Mutating an antibody Fv against RnpM

The target is the RNase P modulator RnpM from Pseudoramibacter alactolyticus: MMKKIPMRTCIACKEKQPKKDLIRIVYNETEGLTYDLTGKKNGRGAYICQNLQCLDKLKKETIQSALKQSIGNEAFDQLIVALRKEIQPM

The starting Fv (each chain numbered sequentially, with H: marking heavy, L: light and no prefix the target): VH: EVQLVESGPGLVKPSETLSLTCTVSRFSILGKRWTWIRQPPGKGLEWIGGIHYDGDTDYSSWAKSRVTISVDTSKNQFSLKLSSVTAADTAVYYCAREALLSPSRTWTIVLWGQGTLVTVSS VL: DIQMTQSPSSLSASVGDRVTITCQSIKSVSNLLVGWYQQKPGKAPKLLIYETSNLLSGVPSRFSGSGSGTDFTLTISSLQPEDFATYYCAGGVKKGFPRTFGQGTKVEIK

Here is the predicted structure of the unmutated complex.
């Protein structure tokens, strides 16, 4: 039986990638806006490529639309800083 | 600052199993691919194999029969076991991190540990 | 596994020289999988170039990469004292990760 590889669309570049090659972004009341490497955090998920080009394209409004959740500027900025640190190759 | 550190015995007897652990700091092991490479003294680099954080492995053709790479997400570590060693397995062993660089859809080795010498000797 | 053959195995050059290192395979390899690494004695390798021609951030612009199919080249346009090192290409077929290193090219002063 051939196993189907889960695919998701990157919210920045709009291309489909294997889910395991993407980073999940979530919002929930416990953690607020955060990224999720486990796939187990509660909340609606959105996905972004693990590269700085996609991160640099990402806008707050895109996340708000994808998560159906109002996002503050500070929460967005903190997410971007955290994601950059996680993604950067060095 | 050191982000990947190889650890394990520096001396292994012939026919025994070489066992190394790579401790990853400043990054989560989740969401990434991880690689072992070795370099015999005075020789070139030899790719051993890699592991995706979810446990999917791939190995060089020579490694498939003797090598097991595994990940321990709770400890933020991945490991190498190489069975039935001989003097030919004497090398500096490197662990490494892969990244998906823009605009690549292909994992690239981007960050290497300092390396650890393992000598196979009676 | 594919085989990547580097040429030359070693070379001697003066500061300021243009240096060219080639990497060749029998089977066609994907440009997306070709990388070039620099290694100085006693140190781990460092990535210079990925996807055949893309410089990693922080790598001096005197390094460049090119090629396609079976033939790939690393060029150092004006060799500097810190460039004396051993260089490795890496590559694989389109469906695989980088799985093979070339045997290395040692670049020496003189």
């Amino acid at each position: 039986m051939m196993k189907k590889i889960p695919m998701r669309t990157c919210i920045a570049c709009k291309e489909k990638q294997p889910k395991k090659d993407l980073i999940r972004i979530v919002y929930n009341e416990t953690e607020g806006l955060t990224y999720d490497l486990t796939g187990k955090k509660n909340g609606r998920g959105a996905y972004i490529c693990q590269n700085l080009q996609c991160l640099d394209k990402l806008k707050k409004e895109t996340i708000q639309s994808a998560l159906k959740q109002s996002i503050g500027n500070e929460a967005f900025d903190q997410l971007i800083v955290a994601l950059r640190k996680e993604i950067q190759p060095m | 600052e050191v982000q990947l550190v190889e650890s394990g015995p520096g001396l292994v007897k012939p026919s025994e199993t070489l066992s190394l652990t790579c401790t990853v700091s400043r990054f989560s092991i989740l969401g990434k691919r991880w690689t072992w490479i070795r370099q015999p003294p005075g020789k070139g680099l030899e790719w051993i194999g890699g592991i995706h954080y979810d446990g999917d492995t791939d190995y060089s053709s020579w490694a498939k029969s003797r090598v097991t790479i595994s990940v321990d997400t709770s400890k933020n570590q991945f490991s190498l076991k190489l069975s039935s060693v001989t003097a030919a397995d004497t090398a500096v062993y490197y662990c490494a991190r892969e990244a998906l660089l823009s605009p690549s859809r292909t994992w690239t080795i981007v960050l290497w540990g300092q390396g650890t010498l393992v000598t196979v000797s009676s | 596994d594919i085989q990547m053959t580097q040429s030359p195995s070693s070379l001697s050059a003066s500061v300021g020289d243009r240096v060219t290192i080639t990497c060749q395979s029998i089977k066609s390899v994907s440009n997306l999988l070709v990388g070039w690494y620099q290694q100085k004695p006693g140190k781990a390798p460092k990535l210079l170039i990925y996807e055949t021609s893309n410089l990693l951030s922080g790598v001096p612009s005197r390094f460049s990469g090119s090629g396609s199919g079976t033939d790939f080249t690393l060029t150092i346009s004006s060799l500097q004292p810190e460039d004396f090192a051993t260089y490795y290409c890496a590559g694989g077929v389109k469906k695989g990760f980088p799985r093979t290193f070339g045997q290395g090219t040692k670049v020496e002063i003189k």

Every structure and binding outcome here comes from computation, not measurement.

Design 1. True or false: with H:D54E and H:V110L, the Fv no longer binds as well as the starting design, our first reference? Prediction: true, it binds far less well. In the reference, H:D54 in CDR-H2 forms a salt bridge with K20, and H:V110 in CDR-H3 rests against P89. Both mutations keep the chemistry but lengthen the side chain, which may spoil the fit. The variant cannot be placed reliably on the target, so its contacts are unknown.

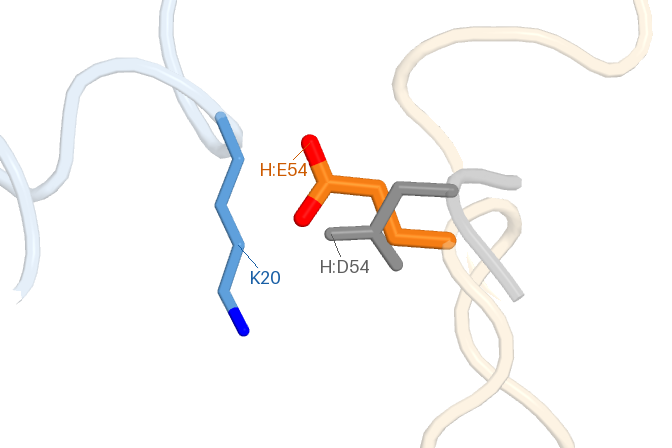
H:D54E beside target K20, with the old side chain gray, the new one orange and the target blue. Throughout, dashed lines are the polar contacts of just the one model drawn; the description keeps to bonds found in a majority of the models.

Design 2. What is the expected binding outcome of H:R26I, H:L101I and H:V110L? Prediction: probably diminished binding. In CDR-H1, H:I26 gains contact with K85 and P89, and H:F27 with E86 and P89. In CDR-H3, however, H:I101 and H:L110 both leave P89, while hydrogen bonds from H:R97 to the Q88 backbone and H:W107 to D21 disappear. The new packing apparently cannot repay those losses.

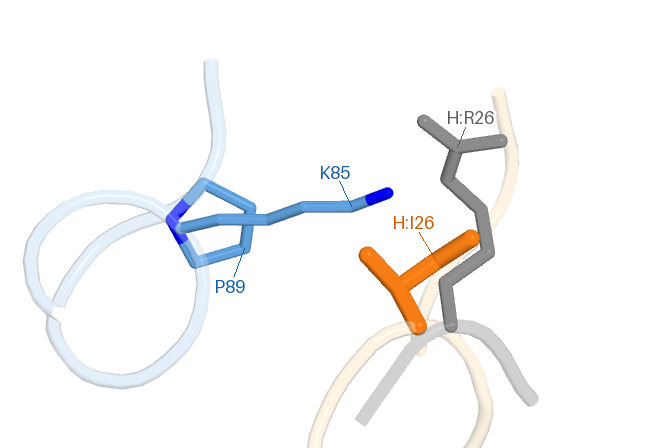
H:R26I with target K85 and P89.

Design 3. Does the variant with H:Y53F and H:R97F show enhanced affinity over the reference? Prediction: no, greatly diminished. H:Y53 only grazes K20 and L37, whereas H:R97 in CDR-H3 hydrogen-bonds to the backbone of E86, I87 and Q88. A phenylalanine side chain cannot make such bonds, so H:R97F is the likelier cause, though it is not tested alone and no dependable complex emerges.

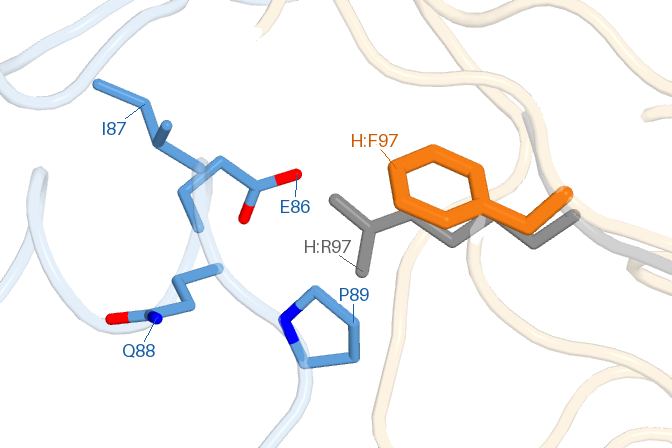
H:R97F with target residues E86 through P89.

Design 4. What's the binding verdict on H:K32S and H:R105K? Prediction: unfavorable, much weaker binding. In the reference, H:K32 pairs with E86, while H:R105 pairs with E15 and lies against Q17. Serine gives up charge and reach, and lysine lacks arginine's broad, flat tip. Either could matter, but the variant's position is too uncertain to tell.

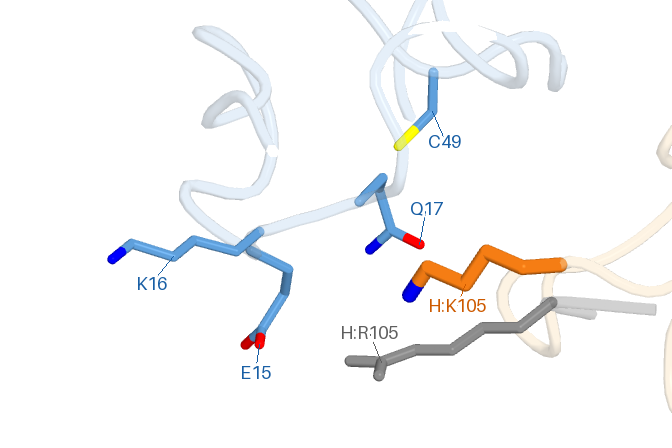
H:R105K with target E15, K16, Q17 and C49.

Design 5. True or false: with H:H52D and H:L101I, the Fv binds less well than the reference? Prediction: true, by a wide margin. H:H52 lies against K20 and hydrogen-bonds to D21, and H:L101 touches P89. No reliable arrangement is found for the variant. Aspartate would put a negative charge near D21, so repulsion is plausible, although isoleucine's different branching may also contribute.

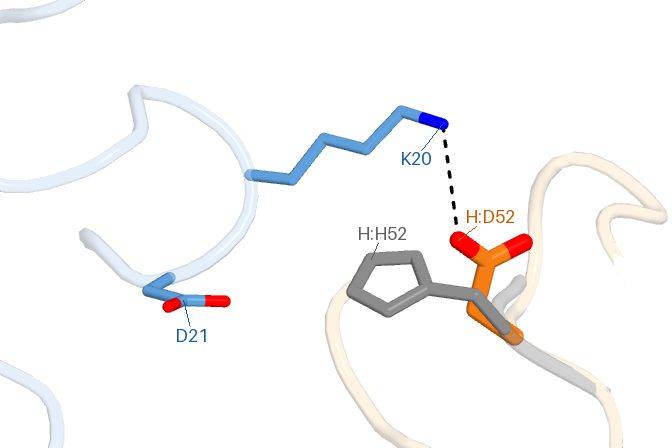
H:H52D beside target K20 and D21.

Design 6. What binding outcome should we expect from H:L30F alone? Prediction: probably diminished binding. H:L30 in CDR-H1 sits against L37, and the larger phenylalanine reaches T38 as well. Elsewhere, H:W107 loses its hydrogen bond to D21. The ring may shift how the Fv sits, trading a polar bond for local packing.

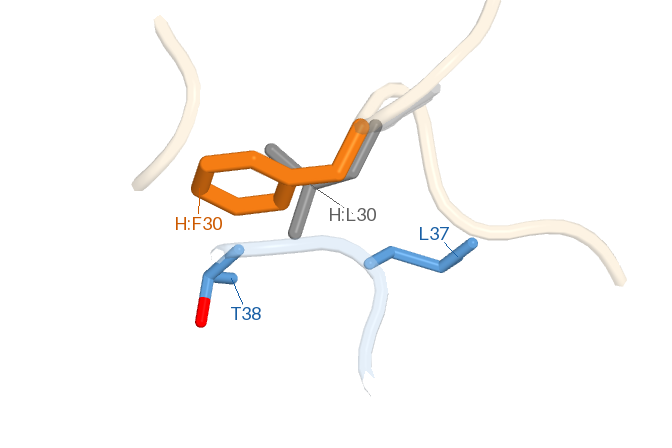
H:L30F with target L37 and T38.

Design 7. Do H:Y53W and H:V110A enhance affinity over the reference? Prediction: yes, enhanced, and this becomes the reference. Where tyrosine made only glancing contact, H:W53 lies against K20 and hydrogen-bonds to its backbone. The smaller H:A110 nearly lets go of P89. H:F27 now meets E86, and H:K32 gains hydrogen bonds to Q50 and the E86 backbone, though H:R97 loses its bond to I87. Alanine may give the target's tail room to settle, but this pair does not separate the two effects.

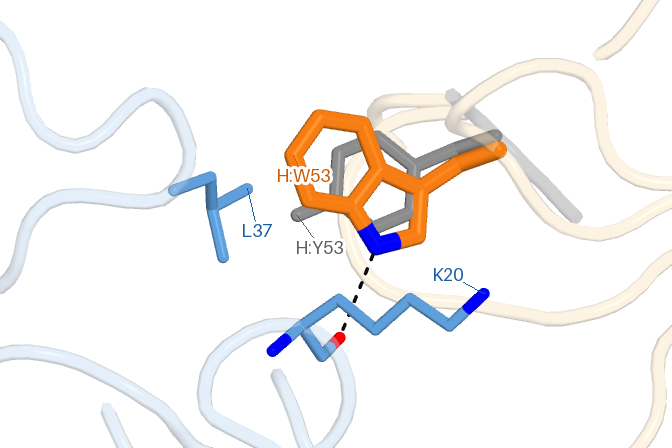
H:Y53W with target K20 and L37.

Design 8. What's the verdict on H:L30R, H:D54Q and H:L100I? Prediction: unfavorable, far weaker binding. In the reference, H:L30 touches L37, H:D54 pairs with K20, and H:L100 rests on D21 and Q50. The mutations put a charge by a hydrophobic residue, neutralize a salt-bridge partner and reshape a packing side chain. Without a trustworthy model of the complex, all remain suspects.

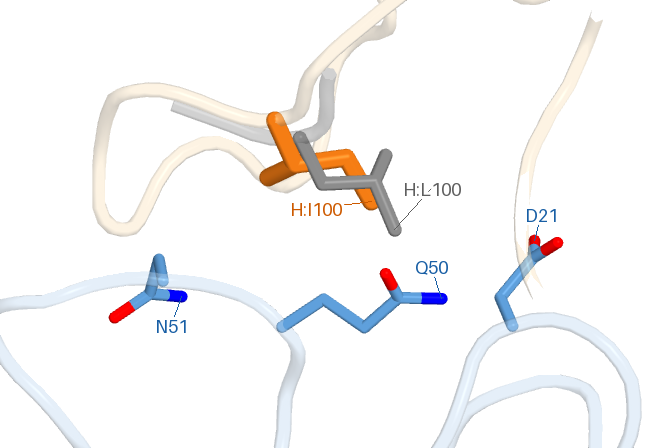
H:L100I with target D21, Q50 and N51.

Design 9. True or false: with H:D54Y, H:L101I and H:W107R, binding falls short of the reference? Prediction: true, far short. The original residues meet K20, P89 and D21, respectively. Arginine might seem a good partner for D21, but the variant finds no convincing placement. Losing the acid beside K20 or the broad ring against D21 may outweigh any new attraction.

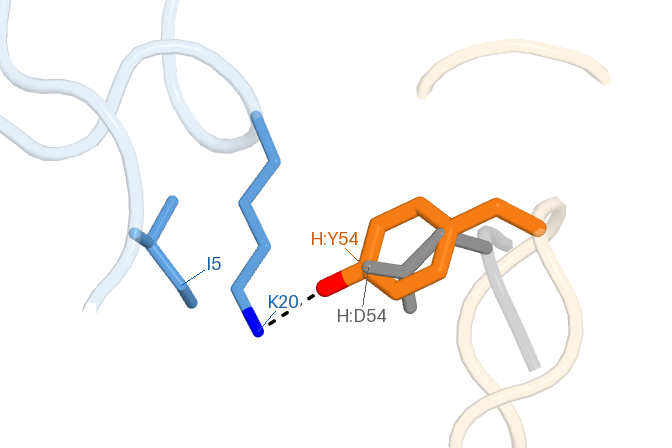
H:D54Y with target I5 and K20.

Design 10. What is the expected outcome of H:F27H and H:A99L? Prediction: probably much diminished binding. H:F27 lay against E86, whereas histidine bonds to the K85 backbone and touches P89. H:L99 meets Q88 instead of alanine's partner, P89. Despite other new contacts along this tail, H:K32 loses its hydrogen bonds to Q50 and E86, and H:W53 its packing against K20. The tail appears to be accommodated at the expense of the rest of the site.

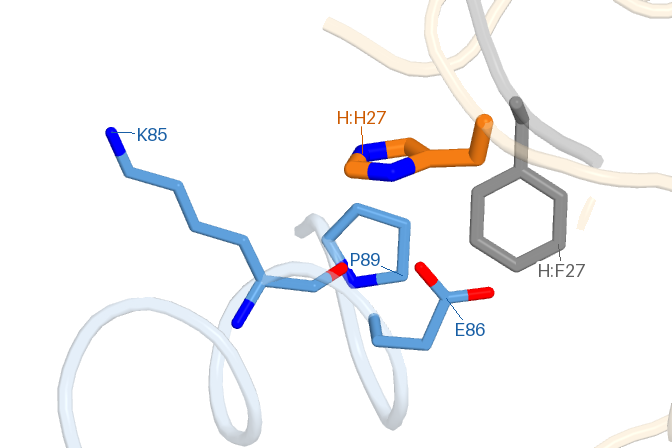
H:F27H with target K85, E86 and P89.

Design 11. Does the variant with H:L30V, H:K32V and H:D54K show enhanced affinity? Prediction: no, sharply diminished. Its placement is unreliable, so we reason from the reference. Valine has less reach toward L37 than H:L30, and cannot reproduce the polar bonds of H:K32 with Q50 and E86. H:D54K probably turns attraction to K20 into repulsion.

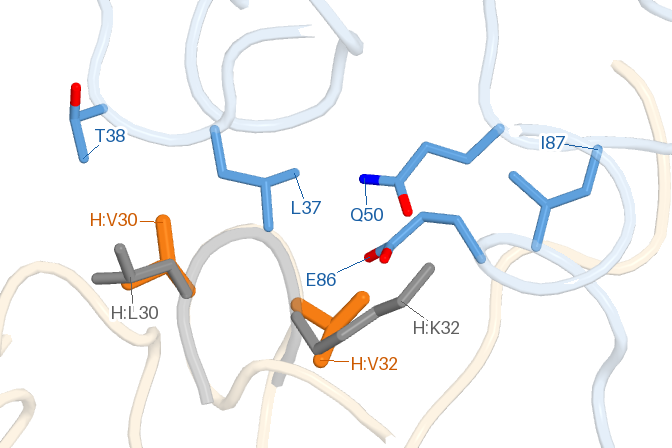
H:K32V and H:L30V laid onto the reference pose, with target L37, T38, Q50, E86 and I87.

Design 12. What's the binding verdict on H:S28N, H:G31R and L:K94R? Prediction: favorable, stronger binding, and all three pass into the new reference. H:N28 settles against L37, which serine only brushed. H:R31 keeps glycine's main-chain hydrogen bond to Q50, while adding packing on L37 and hydrogen bonds to the K19 and L37 backbones. H:R105 also gains a bond to the K16 backbone, and L:L56 meets P89. Neither L:K94 nor L:R94 makes lasting target contact, so the CDR-H1 pair probably supplies the gain.

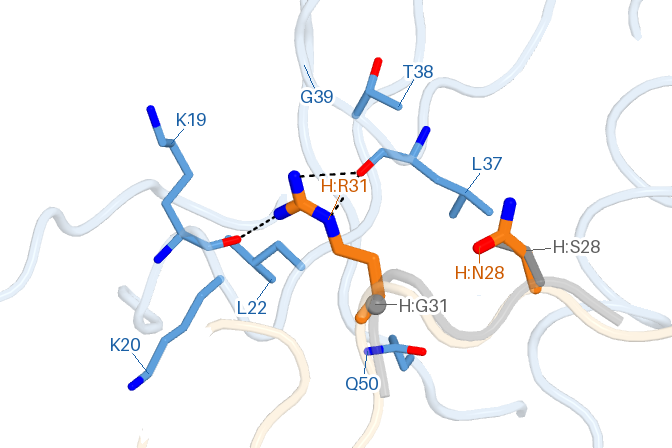
H:G31R and H:S28N with target residues including K19, L37 and Q50.

Design 13. True or false: with H:S102A, the Fv no longer binds as well as the reference? Prediction: true, it binds less well. H:S102 in CDR-H3 only skims N51, while alanine packs against N51 and Q53. Elsewhere, hydrogen bonds from H:K32 to Q50, H:R97 to P89 and H:R105 to K16 give way to new links with E86 and I87. Serine may suit these polar surroundings or support the loop's shape, but its own contacts do not explain the result.

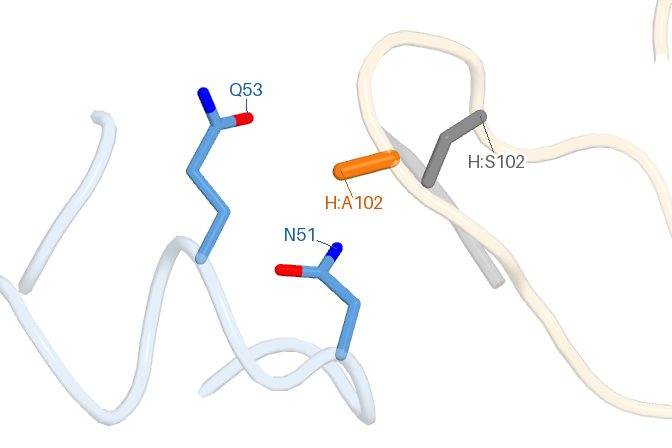
H:S102A with target N51 and Q53.

Design 14. What should we expect from the reversion H:W53Y? Prediction: probably improved binding, making this the reference. Tyrosine keeps the packing against K20 but gives up tryptophan's hydrogen bond to its backbone, so the contacts offer no clear reason for the gain. The result does suggest that H:V110A drove the improvement in design 7, although CDR-H1 has changed since then.

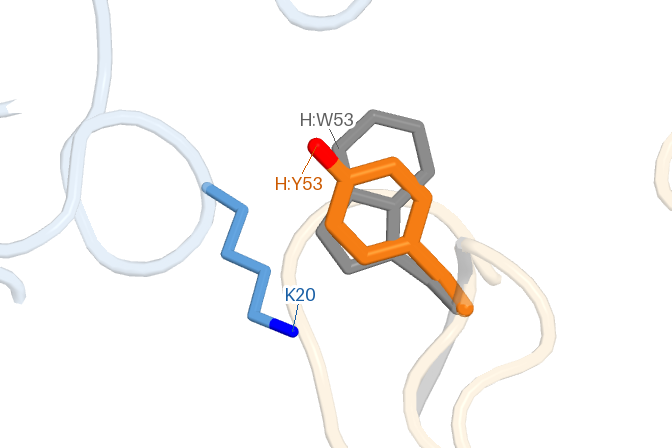
H:W53Y beside target K20.

Design 15. Do H:N28H, H:R31K and H:A99V enhance affinity over the reference? Prediction: no, it is greatly diminished. Locally, little looks amiss. H:H28 adds hydrogen bonds to E86, H:K31 bonds to the backbone of L22 in place of L37, and H:V99 still touches P89. Yet H:R97 and H:L101 both lose hold of P89, and H:K32 swaps its Q50 bond for a salt bridge with E86. As in design 10, a residue larger than H:A99 may displace the tail, though neither design isolates that change.

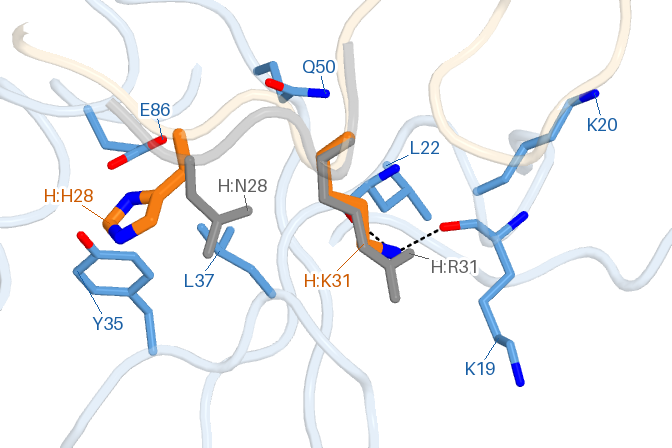
H:R31K and H:N28H with target residues including K19, L22, L37 and E86.

Design 16. What's the verdict on H:Y53R and H:A110L? Prediction: unfavorable, much weaker binding. H:Y53 lies against K20, and H:A110 sits just within reach of P89 and M90. Arginine may repel the lysine and leucine may crowd the tail, but there is no credible bound structure to check either idea.

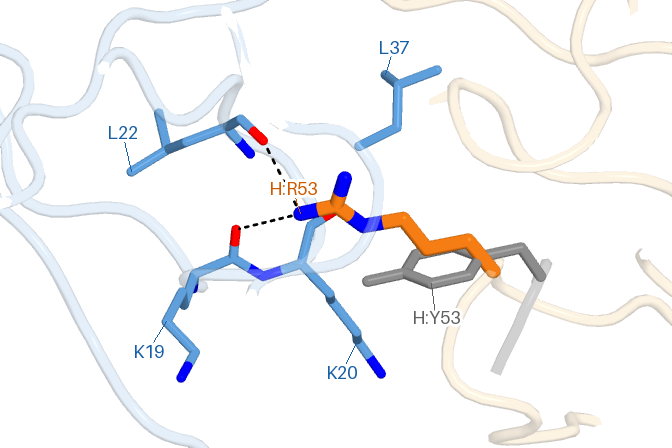
H:Y53R with target K19, K20, L22 and L37.

Design 17. True or false: the reversions H:N28S, H:R31G and H:A110V weaken binding relative to the reference? Prediction: true, it binds far less well. Packing on L37 fades, and arginine's bonds to the K19 and L37 backbones vanish. H:V110 regains P89, but H:R97 loses its bond there, and H:K32 again trades Q50 for E86. Only L:K94R now differs from the start, so it seems unable to sustain the gains alone.

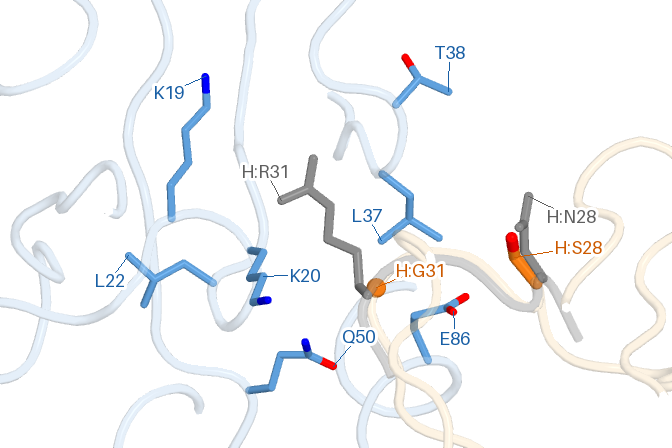
H:R31G and H:N28S with target residues including K19, L37, Q50 and E86.

Design 18. What is the expected binding outcome of H:R105Y? Prediction: probably diminished binding. Tyrosine keeps arginine's contact with Q17, adds D21, L22 and C49, and hydrogen-bonds to the D21 backbone. Meanwhile, H:L100 loses its packing on D21. That loss, or the missing positive charge, may count for more than the added contacts.

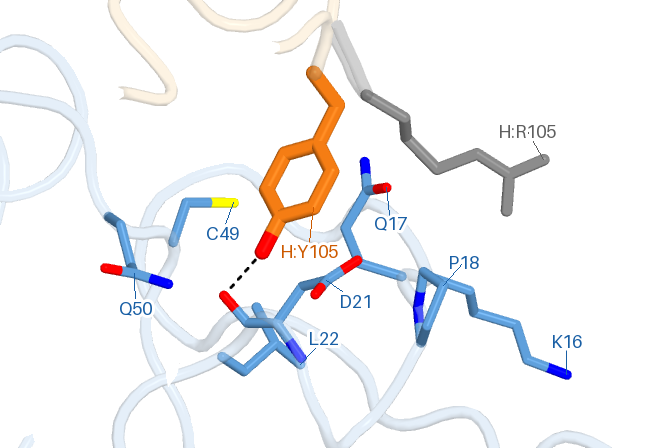
H:R105Y with target residues including Q17, D21, L22 and C49.

The best overall is design 14, which carries H:S28N, H:G31R, H:V110A and L:K94R and is predicted to bind far better than the start: VH: EVQLVESGPGLVKPSETLSLTCTVSRFNILRKRWTWIRQPPGKGLEWIGGIHYDGDTDYSSWAKSRVTISVDTSKNQFSLKLSSVTAADTAVYYCAREALLSPSRTWTIALWGQGTLVTVSS VL: DIQMTQSPSSLSASVGDRVTITCQSIKSVSNLLVGWYQQKPGKAPKLLIYETSNLLSGVPSRFSGSGSGTDFTLTISSLQPEDFATYYCAGGVRKGFPRTFGQGTKVEIK

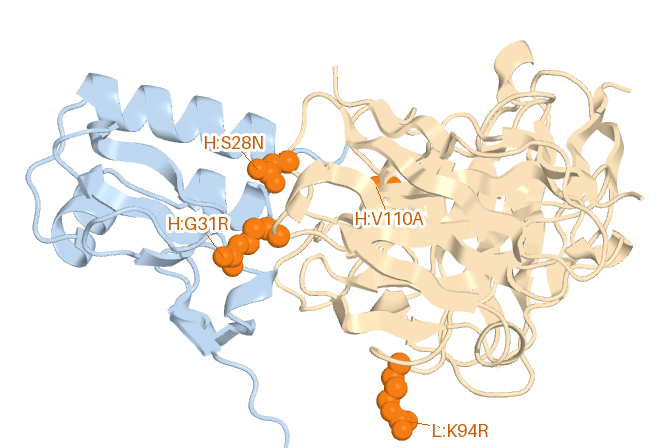
The final complex, with the target pale blue, the Fv pale orange and side chains that differ from the start as orange spheres.

What, then, does RnpM want from a binder? Around L37, the predictions favor H:N28 together with H:R31, whose long side chain both packs and donates hydrogen bonds to the target backbone. They also favor leucine over phenylalanine at H:30, with H:K32 nearby to reach Q50. Around K20 and D21, they favor keeping the acids H:D54 and H:D56, the rings of H:H52, H:Y53 and H:W107, and the hydrophobic H:L100. Every replacement of H:D54 fares badly, though always alongside other mutations, and H:D56 is untested.

At the tail, from Q88 to M90, the favored arrangement has H:R97 bonding to the backbone, small alanines at H:99 and H:110, and hydrophobic packing from H:L101, H:L111 and L:L56. Single mutations also support keeping the polar H:S102 and charged H:R105. The predictions argue against positive charge at H:53 or H:54, an acid facing D21, and extra bulk near P89, although these lessons come from combined mutations. They also warn against adding local contacts at the cost of established ones elsewhere.